# Nanobody replacements against a Tox-PAAR-like domain

A methionine, flexible and hydrophobic, sits on a strand in the middle of this site. The target is a Tox-PAAR-like domain-containing protein from Alphaproteobacteria, possibly a single domain of it, and the binder is a nanobody. Every structure and outcome here is a computed prediction, not a measurement.

Target sequence: MSHSAARYTDKNNAIVCLSPDVCLTPRGSKDVAVPYMILSKLEASERTVKNVSFGGDEAFTMNSRTSTVTGNEAGTSGGVQSGVNTGWCRPQSNKTSFFVNGHQVIQDNCLHEMNCSGPDGSSNTLGKLMFVDTDGRGRDG

Starting nanobody: QVQLVESGGGLVQAGGSLRLSCAASGSLLDINSMGWYRQAPGKQRELVAAIFPGGIIAYADSVKGRFTLSRDNAKNTVYLQMNSLKPEDTAVYYCNVFQGVQYWGQGTQVTVSS

Computed backbone of the complex, before any changes:
Amino acid sequence: MSHSAARYTDKNNAIVCLSPDVCLTPRGSKDVAVPYMILSKLEASERTVKNVSFGGDEAFTMNSRTSTVTGNEAGTSGGVQSGVNTGWCRPQSNKTSFFVNGHQVIQDNCLHEMNCSGPDGSSNTLGKLMFVDTDGRGRDG
Amino acid sequence: QVQLVESGGGLVQAGGSLRLSCAASGSLLDINSMGWYRQAPGKQRELVAAIFPGGIIAYADSVKGRFTLSRDNAKNTVYLQMNSLKPEDTAVYYCNVFQGVQYWGQGTQVTVSS
């Protein structure tokens, strides 16, 4: 098993937008273009590689997808380019020479298409993989 | 329409700690995200930490494990606890609130001496 730049579907990895996701949002009788900050957690991945893992989490590779984003739920009239909200994410189609056990890995800083109309559908904004956490230790009250 | 008040910056020795705070006021309806960016001389502004909908906090790799972002929803305030500070953390830190558009604070200087 290799510990190269490959990313895995653990809870601490997400695709985080670099530019806001602009979605049409109902405001009265009109739709208004509203930008949203979005992310997509890798634990919601499809097409992962089961026989390449780290710590029990499957590899997220150039063929992998996430099925939803969080943050643009109010944009119910859809992304200005993709026509959807809460859509799919995928690695941007780049050629790379990095493979682990025959699977093309995602390098650091690889751009990702976000809020897409399907697993290979129209994209609405760009993001990249980042580490994330959930603040379960907020103030008690 | 949204005003941001930043505080907590300053000069500190390496290994020390600082706590930044950013209070948002004004027309606060549906805040999408709040957090901190930083910019060192000669470098581009970079995300340090931000809280997204659903209570998910993203951290830059360079600060993971050392910085902790928290939010007080009653005060619309975010705090950045910065521990184990290093000289490379020296930068102007900007509060950022996203509510339909981005709002930025004026920035607070953090200087970490070796």

Numbering is sequential along each chain, without an antibody scheme. That methionine, target M37, initially meets binder N32, S33, F52 and F98, while binder I57 and Y59 form backbone hydrogen bonds with target D133 and F131. Each step modifies the best design so far and is compared with it.

## Step 1: F52->V, P53->H, I56->V

This CDR2 variant shows poorer predicted binding and is dropped. Beforehand, F52 covers target V16, M37, I38 and L39, P53 touches target G71, and I56 meets target L39, K41 and V132. The new pose is uncertain. Smaller valines may underfill this largely hydrophobic surface, though histidine could also contribute.

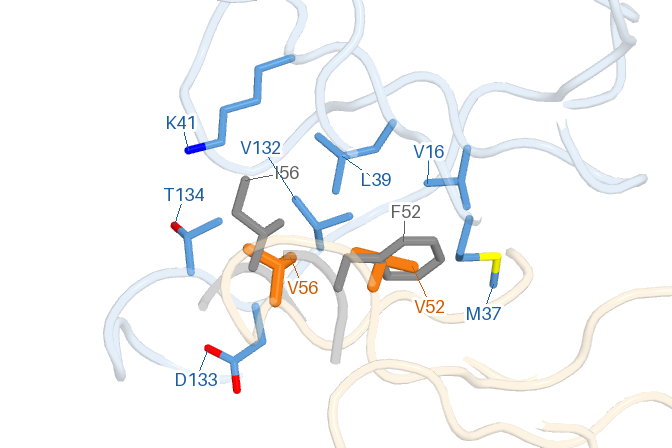
I56->V and F52->V near target M37, L39 and V132, with old side chains gray, new ones orange and target residues blue. Each close-up shows one of several predicted models, with close polar atoms joined by dashes; only those that persist from model to model count as bonds in the text.

## Step 2: L29->S, M34->I, V101->A

Due to these replacements, the modelled interaction is reinforced, and all three are kept. CDR1 positions 29 and 34 have no lasting target contact before or after, and A101 in CDR3 gains only a faint touch on target P35. The contacts do not explain the gain.

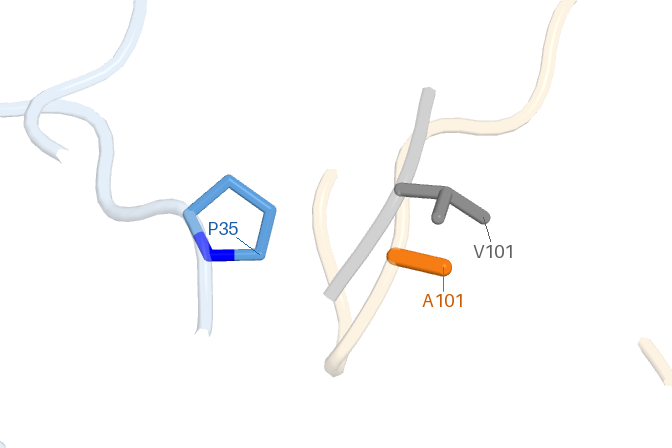
V101->A beside target P35.

## Step 3: F52->G, F98->Y

Should both be made, predicted recognition will deteriorate sharply, so neither is kept. Glycine removes the CDR2 ring, while tyrosine adds a hydroxyl where F98 in CDR3 meets target P20, P35 and M37. No reliable pose emerges. Either change could disrupt the nonpolar contact around that methionine.

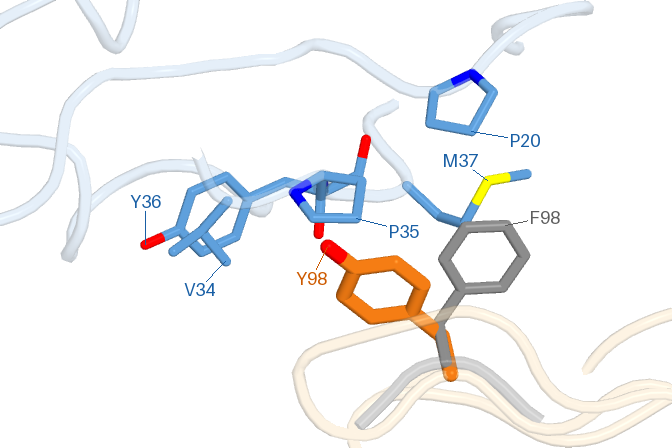
F98->Y, overlaid on the earlier pose, near target P20, P35 and M37.

## Step 4: F52->H, G100->Q

The variant shows weaker predicted binding and is discarded. Histidine offers a smaller, more polar ring to the hydrophobic patch under F52. Glutamine adds bulk where G100 in CDR3 grazes target V34 and P35. The pose is unresolved, and the two effects cannot be separated.

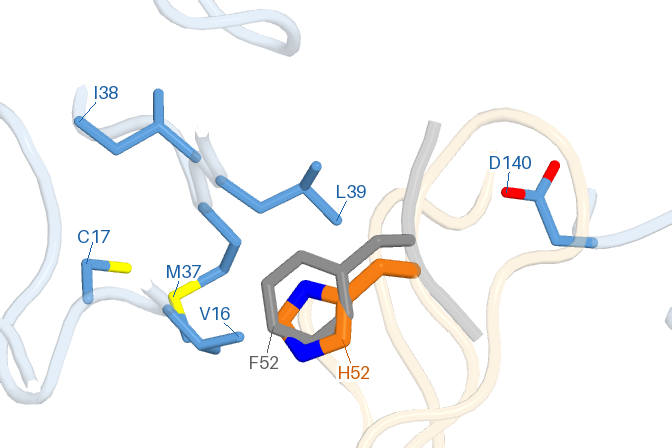
F52->H near target V16, M37, I38 and L39.

## Step 5: G100->I

Due to G100->I, the modelled interaction is undermined, and glycine stays. Its light contact with target V34 and P35 gives way to an uncertain pose. Although isoleucine matches those neighbors chemically, the loop may need glycine's small size or backbone freedom.

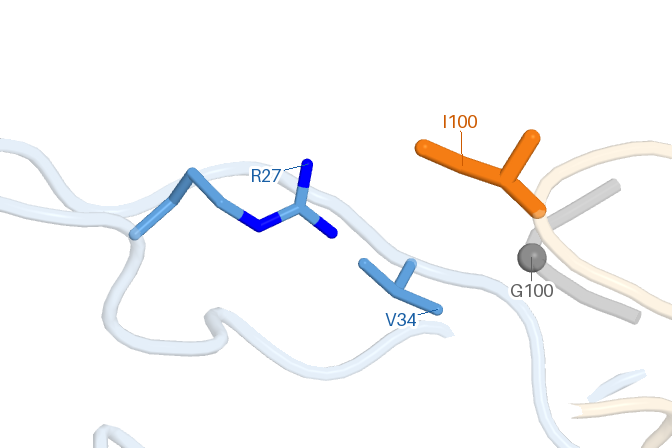
G100->I near target R27 and V34.

## Step 6: N32->Q, P53->S, G54->S

Should these be made, predicted recognition will remain about the same, so none is adopted. N32 in CDR1 lies against target Y36 and M37 and hydrogen-bonds to the backbones of target M37 and G71. The longer glutamine retains only the M37 interactions. S53 loses proline's contact with target G71, and position 54 stays unengaged. Binder S33 and A58 also lose target M37 and V16, respectively. The contacts do not explain why binding is predicted to hold.

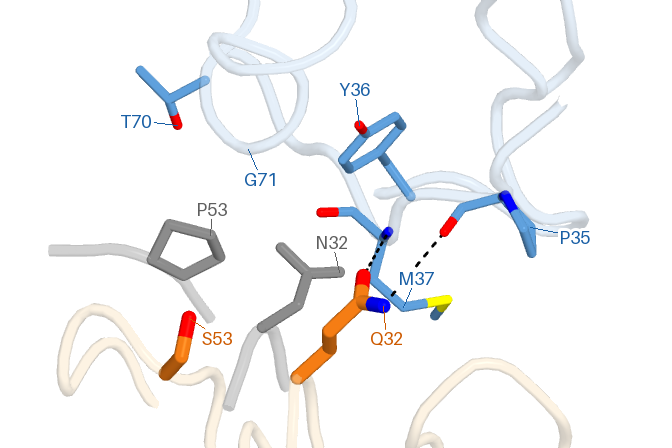
N32->Q and P53->S near target Y36, M37 and G71.

## Step 7: G55->K

The G55->K variant shows essentially unchanged predicted binding and is not retained. This CDR2 glycine brushes target D133 and G136, and lysine adds only a glancing contact with target T134. No salt bridge appears, suggesting a peripheral position with room to spare.

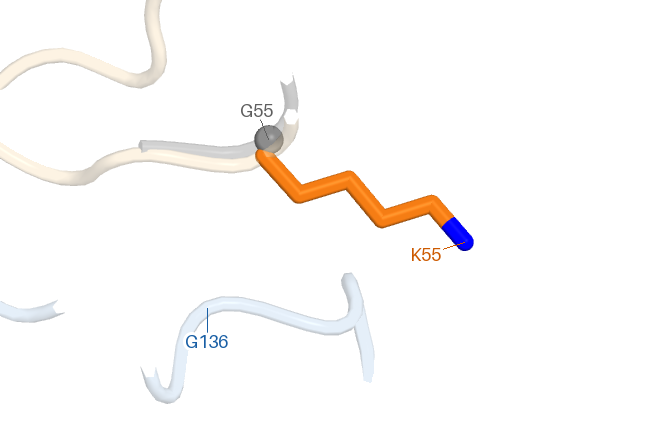
G55->K beside target G136.

## Step 8: F52->N, A58->K, Y59->R

Due to these CDR2 replacements, the modelled interaction is severely undermined, and they are dropped. Polar or charged groups replace F52 and A58, which both touch hydrophobic target V16. Arginine could in principle preserve Y59's backbone bond to target F131, but no dependable pose remains. Burying polar groups is one plausible cost.

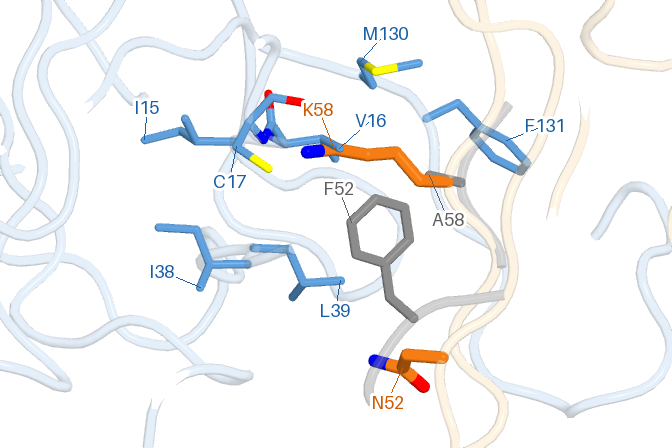
F52->N and A58->K, overlaid on the earlier pose, near target V16, L39 and M130.

## Step 9: N32->D

Should N32->D be made, predicted recognition will deteriorate, so asparagine stays. Aspartate holds none of the contacts with target Y36, M37 and G71. It is similar in size but charged and unable to donate hydrogen bonds, which suggests the target backbone here prefers a neutral amide.

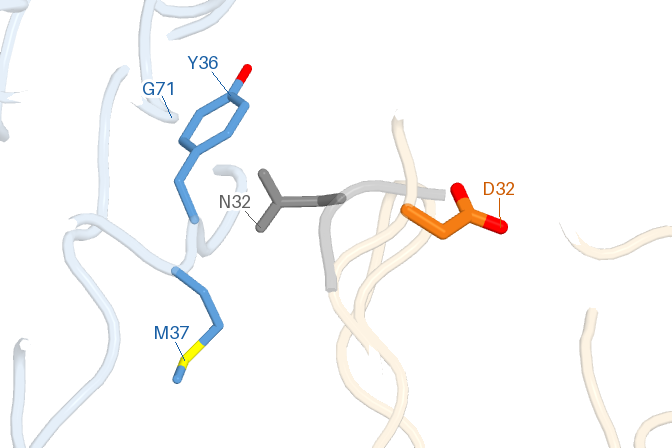
N32->D near target Y36, M37 and G71.

## Step 10: G100->D

This variant shows poorer predicted binding and is set aside. Aspartate replaces the glycine beside target V34 and P35, and the pose becomes doubtful. Since isoleucine also loses here, crowding or backbone strain is a likelier explanation than charge alone.

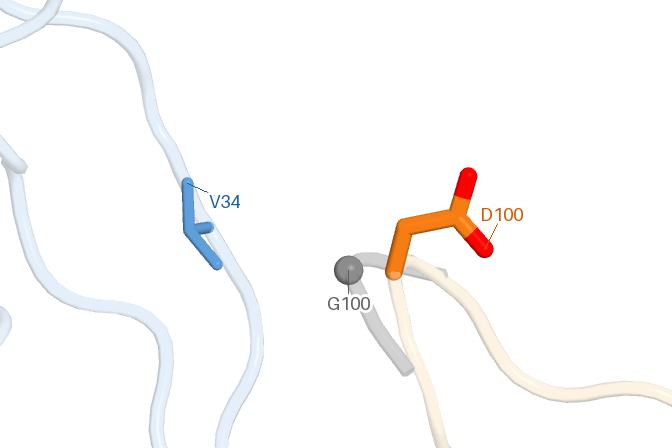
G100->D beside target V34.

## Step 11: S33->D, G100->R

Due to this pair, the modelled interaction is greatly weakened, and neither is kept. S33 in CDR1 rests on target M37, an unpromising partner for a carboxylate, while arginine puts a long side chain at position 100. With no trustworthy pose, both remain suspects.

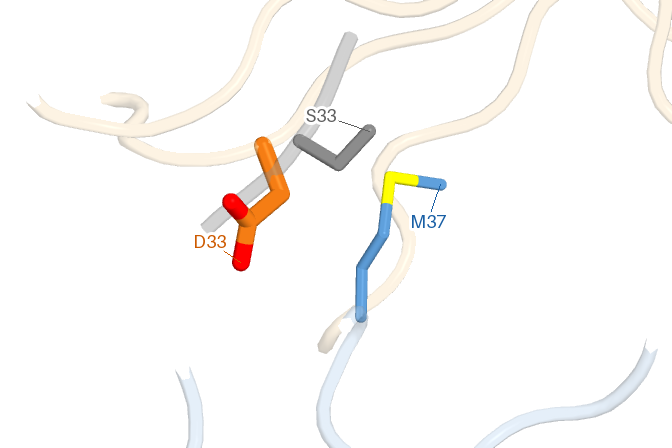
S33->D beside target M37.

## Step 12: N32->L, Y59->G

Should both be made, predicted recognition will fall steeply, so they are dropped. Leucine lacks an amide for bonding to target M37 and G71. Glycine may loosen the backbone that pairs with target F131. The complex cannot be placed reliably, leaving each contribution unknown.

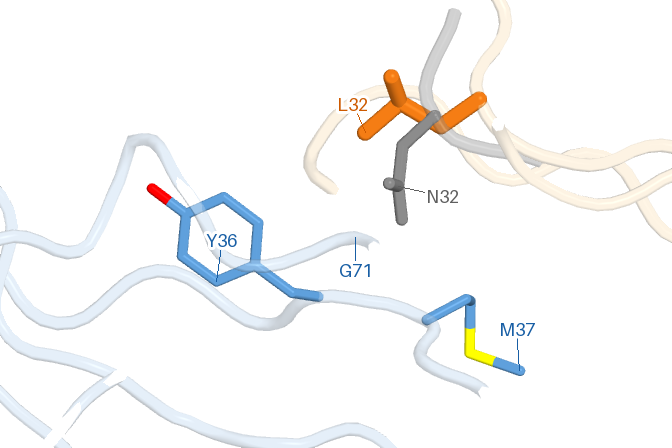
N32->L near target Y36, M37 and G71.

## Step 13: N32->L, I57->V

The variant shows weaker predicted binding and is discarded. I57 in CDR2 bonds through its backbone to target D133 and lies against target G138. Valine is a conservative replacement, so the missing amide at 32 seems the likelier cause, though the pose is uncertain and neither is tested alone.

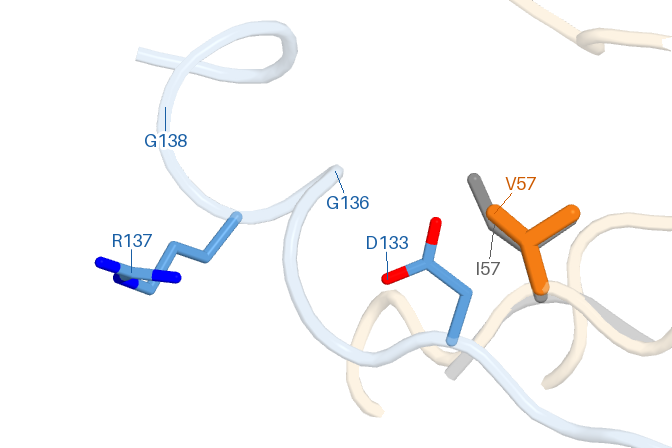
I57->V near target D133 and G138.

## Step 14: N32->Y, F98->W, G100->I

Due to these replacements, the modelled interaction is heavily undermined, and none carries forward. All add bulk where the original residues meet the target's V34 to M37 stretch, and no credible pose results. Crowding is plausible, but only G100->I is known to lower the prediction by itself.

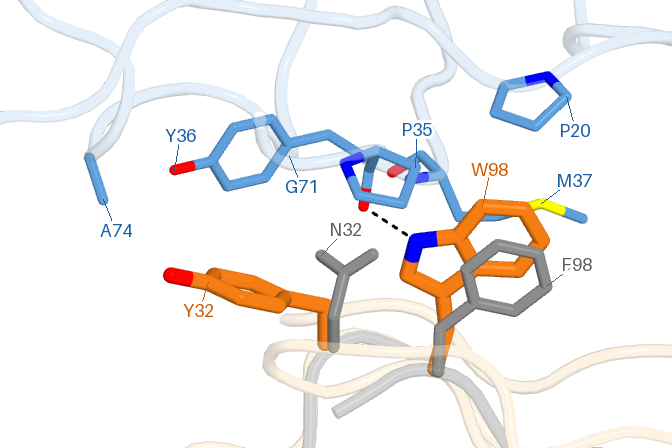
F98->W and N32->Y near target P20, P35, M37 and G71.

## Step 15: P53->S

Should P53->S be made alone, predicted recognition will improve greatly, and this becomes the best design so far. Proline's contact with target G71 fades to a light touch, and binder A58 loses target V16, so contacts do not explain the gain. Serine may let the CDR2 backbone relax beside F52. In step 6, N32->Q, G54->S or both apparently cancel this benefit.

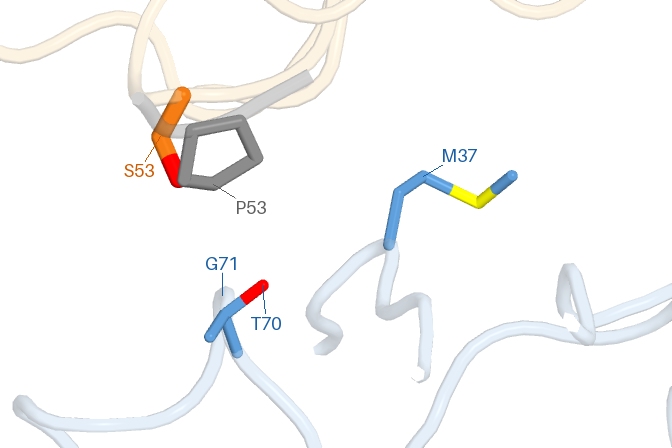
P53->S near target M37, T70 and G71.

## Step 16: S33->A, G54->N

This variant shows better predicted binding, and both replacements are kept. A33 still rests on target M37, now without a hydroxyl, and N54 newly skims target T70 and R139. Binder L47 and A50 gain contact with target M37, and F98 with target Y36, while F52 loses target V16. A closer nonpolar fit around the methionine may help, but neither replacement can take sole credit.

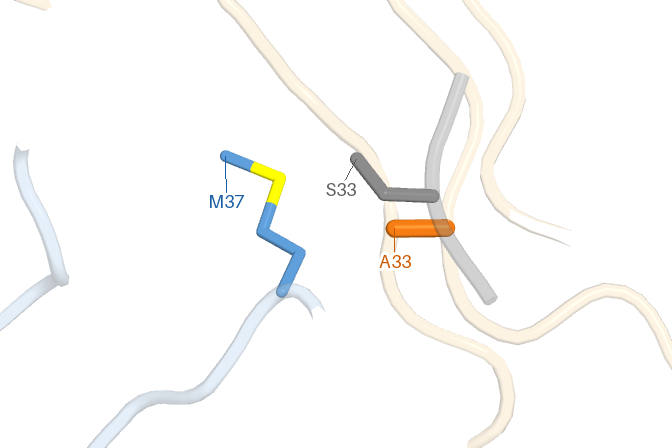
S33->A beside target M37.

## Step 17: S53->P, N54->T

Due to this pair, the modelled interaction is weakened, and both are dropped. Position 53 has no persistent target contact with either residue, and threonine loses asparagine's faint touches on target T70 and R139. Restored proline may stiffen the loop again, consistent with step 15, though threonine may share the cost.

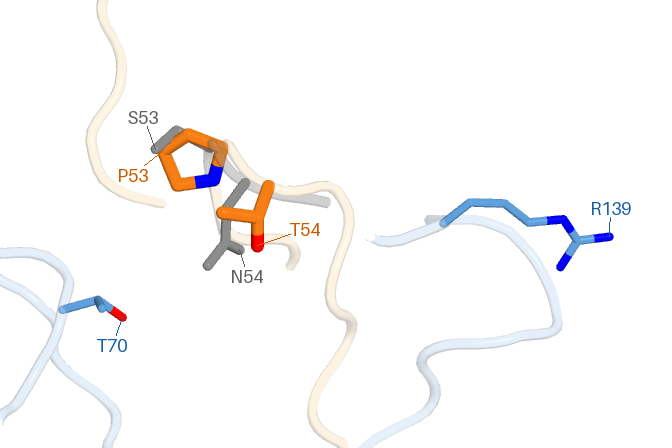
N54->T and S53->P near target T70 and R139.

## The resulting design

The best design overall comes from step 16 and carries L29->S, S33->A, M34->I, P53->S, G54->N and V101->A. Its predicted binding is far better than the starting design's, with a confidently modelled interface.

Final nanobody: QVQLVESGGGLVQAGGSLRLSCAASGSLSDINAIGWYRQAPGKQRELVAAIFSNGIIAYADSVKGRFTLSRDNAKNTVYLQMNSLKPEDTAVYYCNVFQGAQYWGQGTQVTVSS

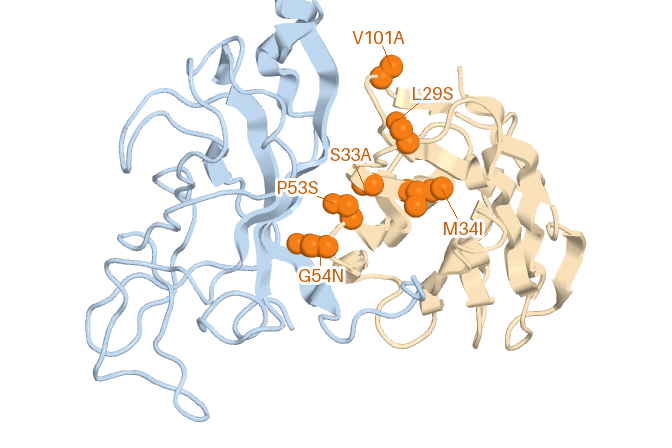
The whole final complex, with the target pale blue, the binder pale orange and side chains that differ from the start as orange spheres.

## What this target wants

The predictions favor a nonpolar enclosure for target M37, made by binder A33, L47, A50, F52 and F98. They favor phenylalanine at 52 and 98, although those positions change only alongside others. Binder N32 supplies a neutral amide for the target backbone at M37 and G71. Binder I56 covers target L39, K41 and V132, while I57 and Y59 pair through their backbones with target D133 and F131.

In the binder's loops, the predictions favor serine over proline at 53 and glycine at 100, and they tolerate lysine at 55. They argue against aspartate at 32, added bulk at 100 and, less directly, charges near the hydrophobic center. Binder D61 and D72 remain close to the like charges of target D108 and D140, and replacing them is untested.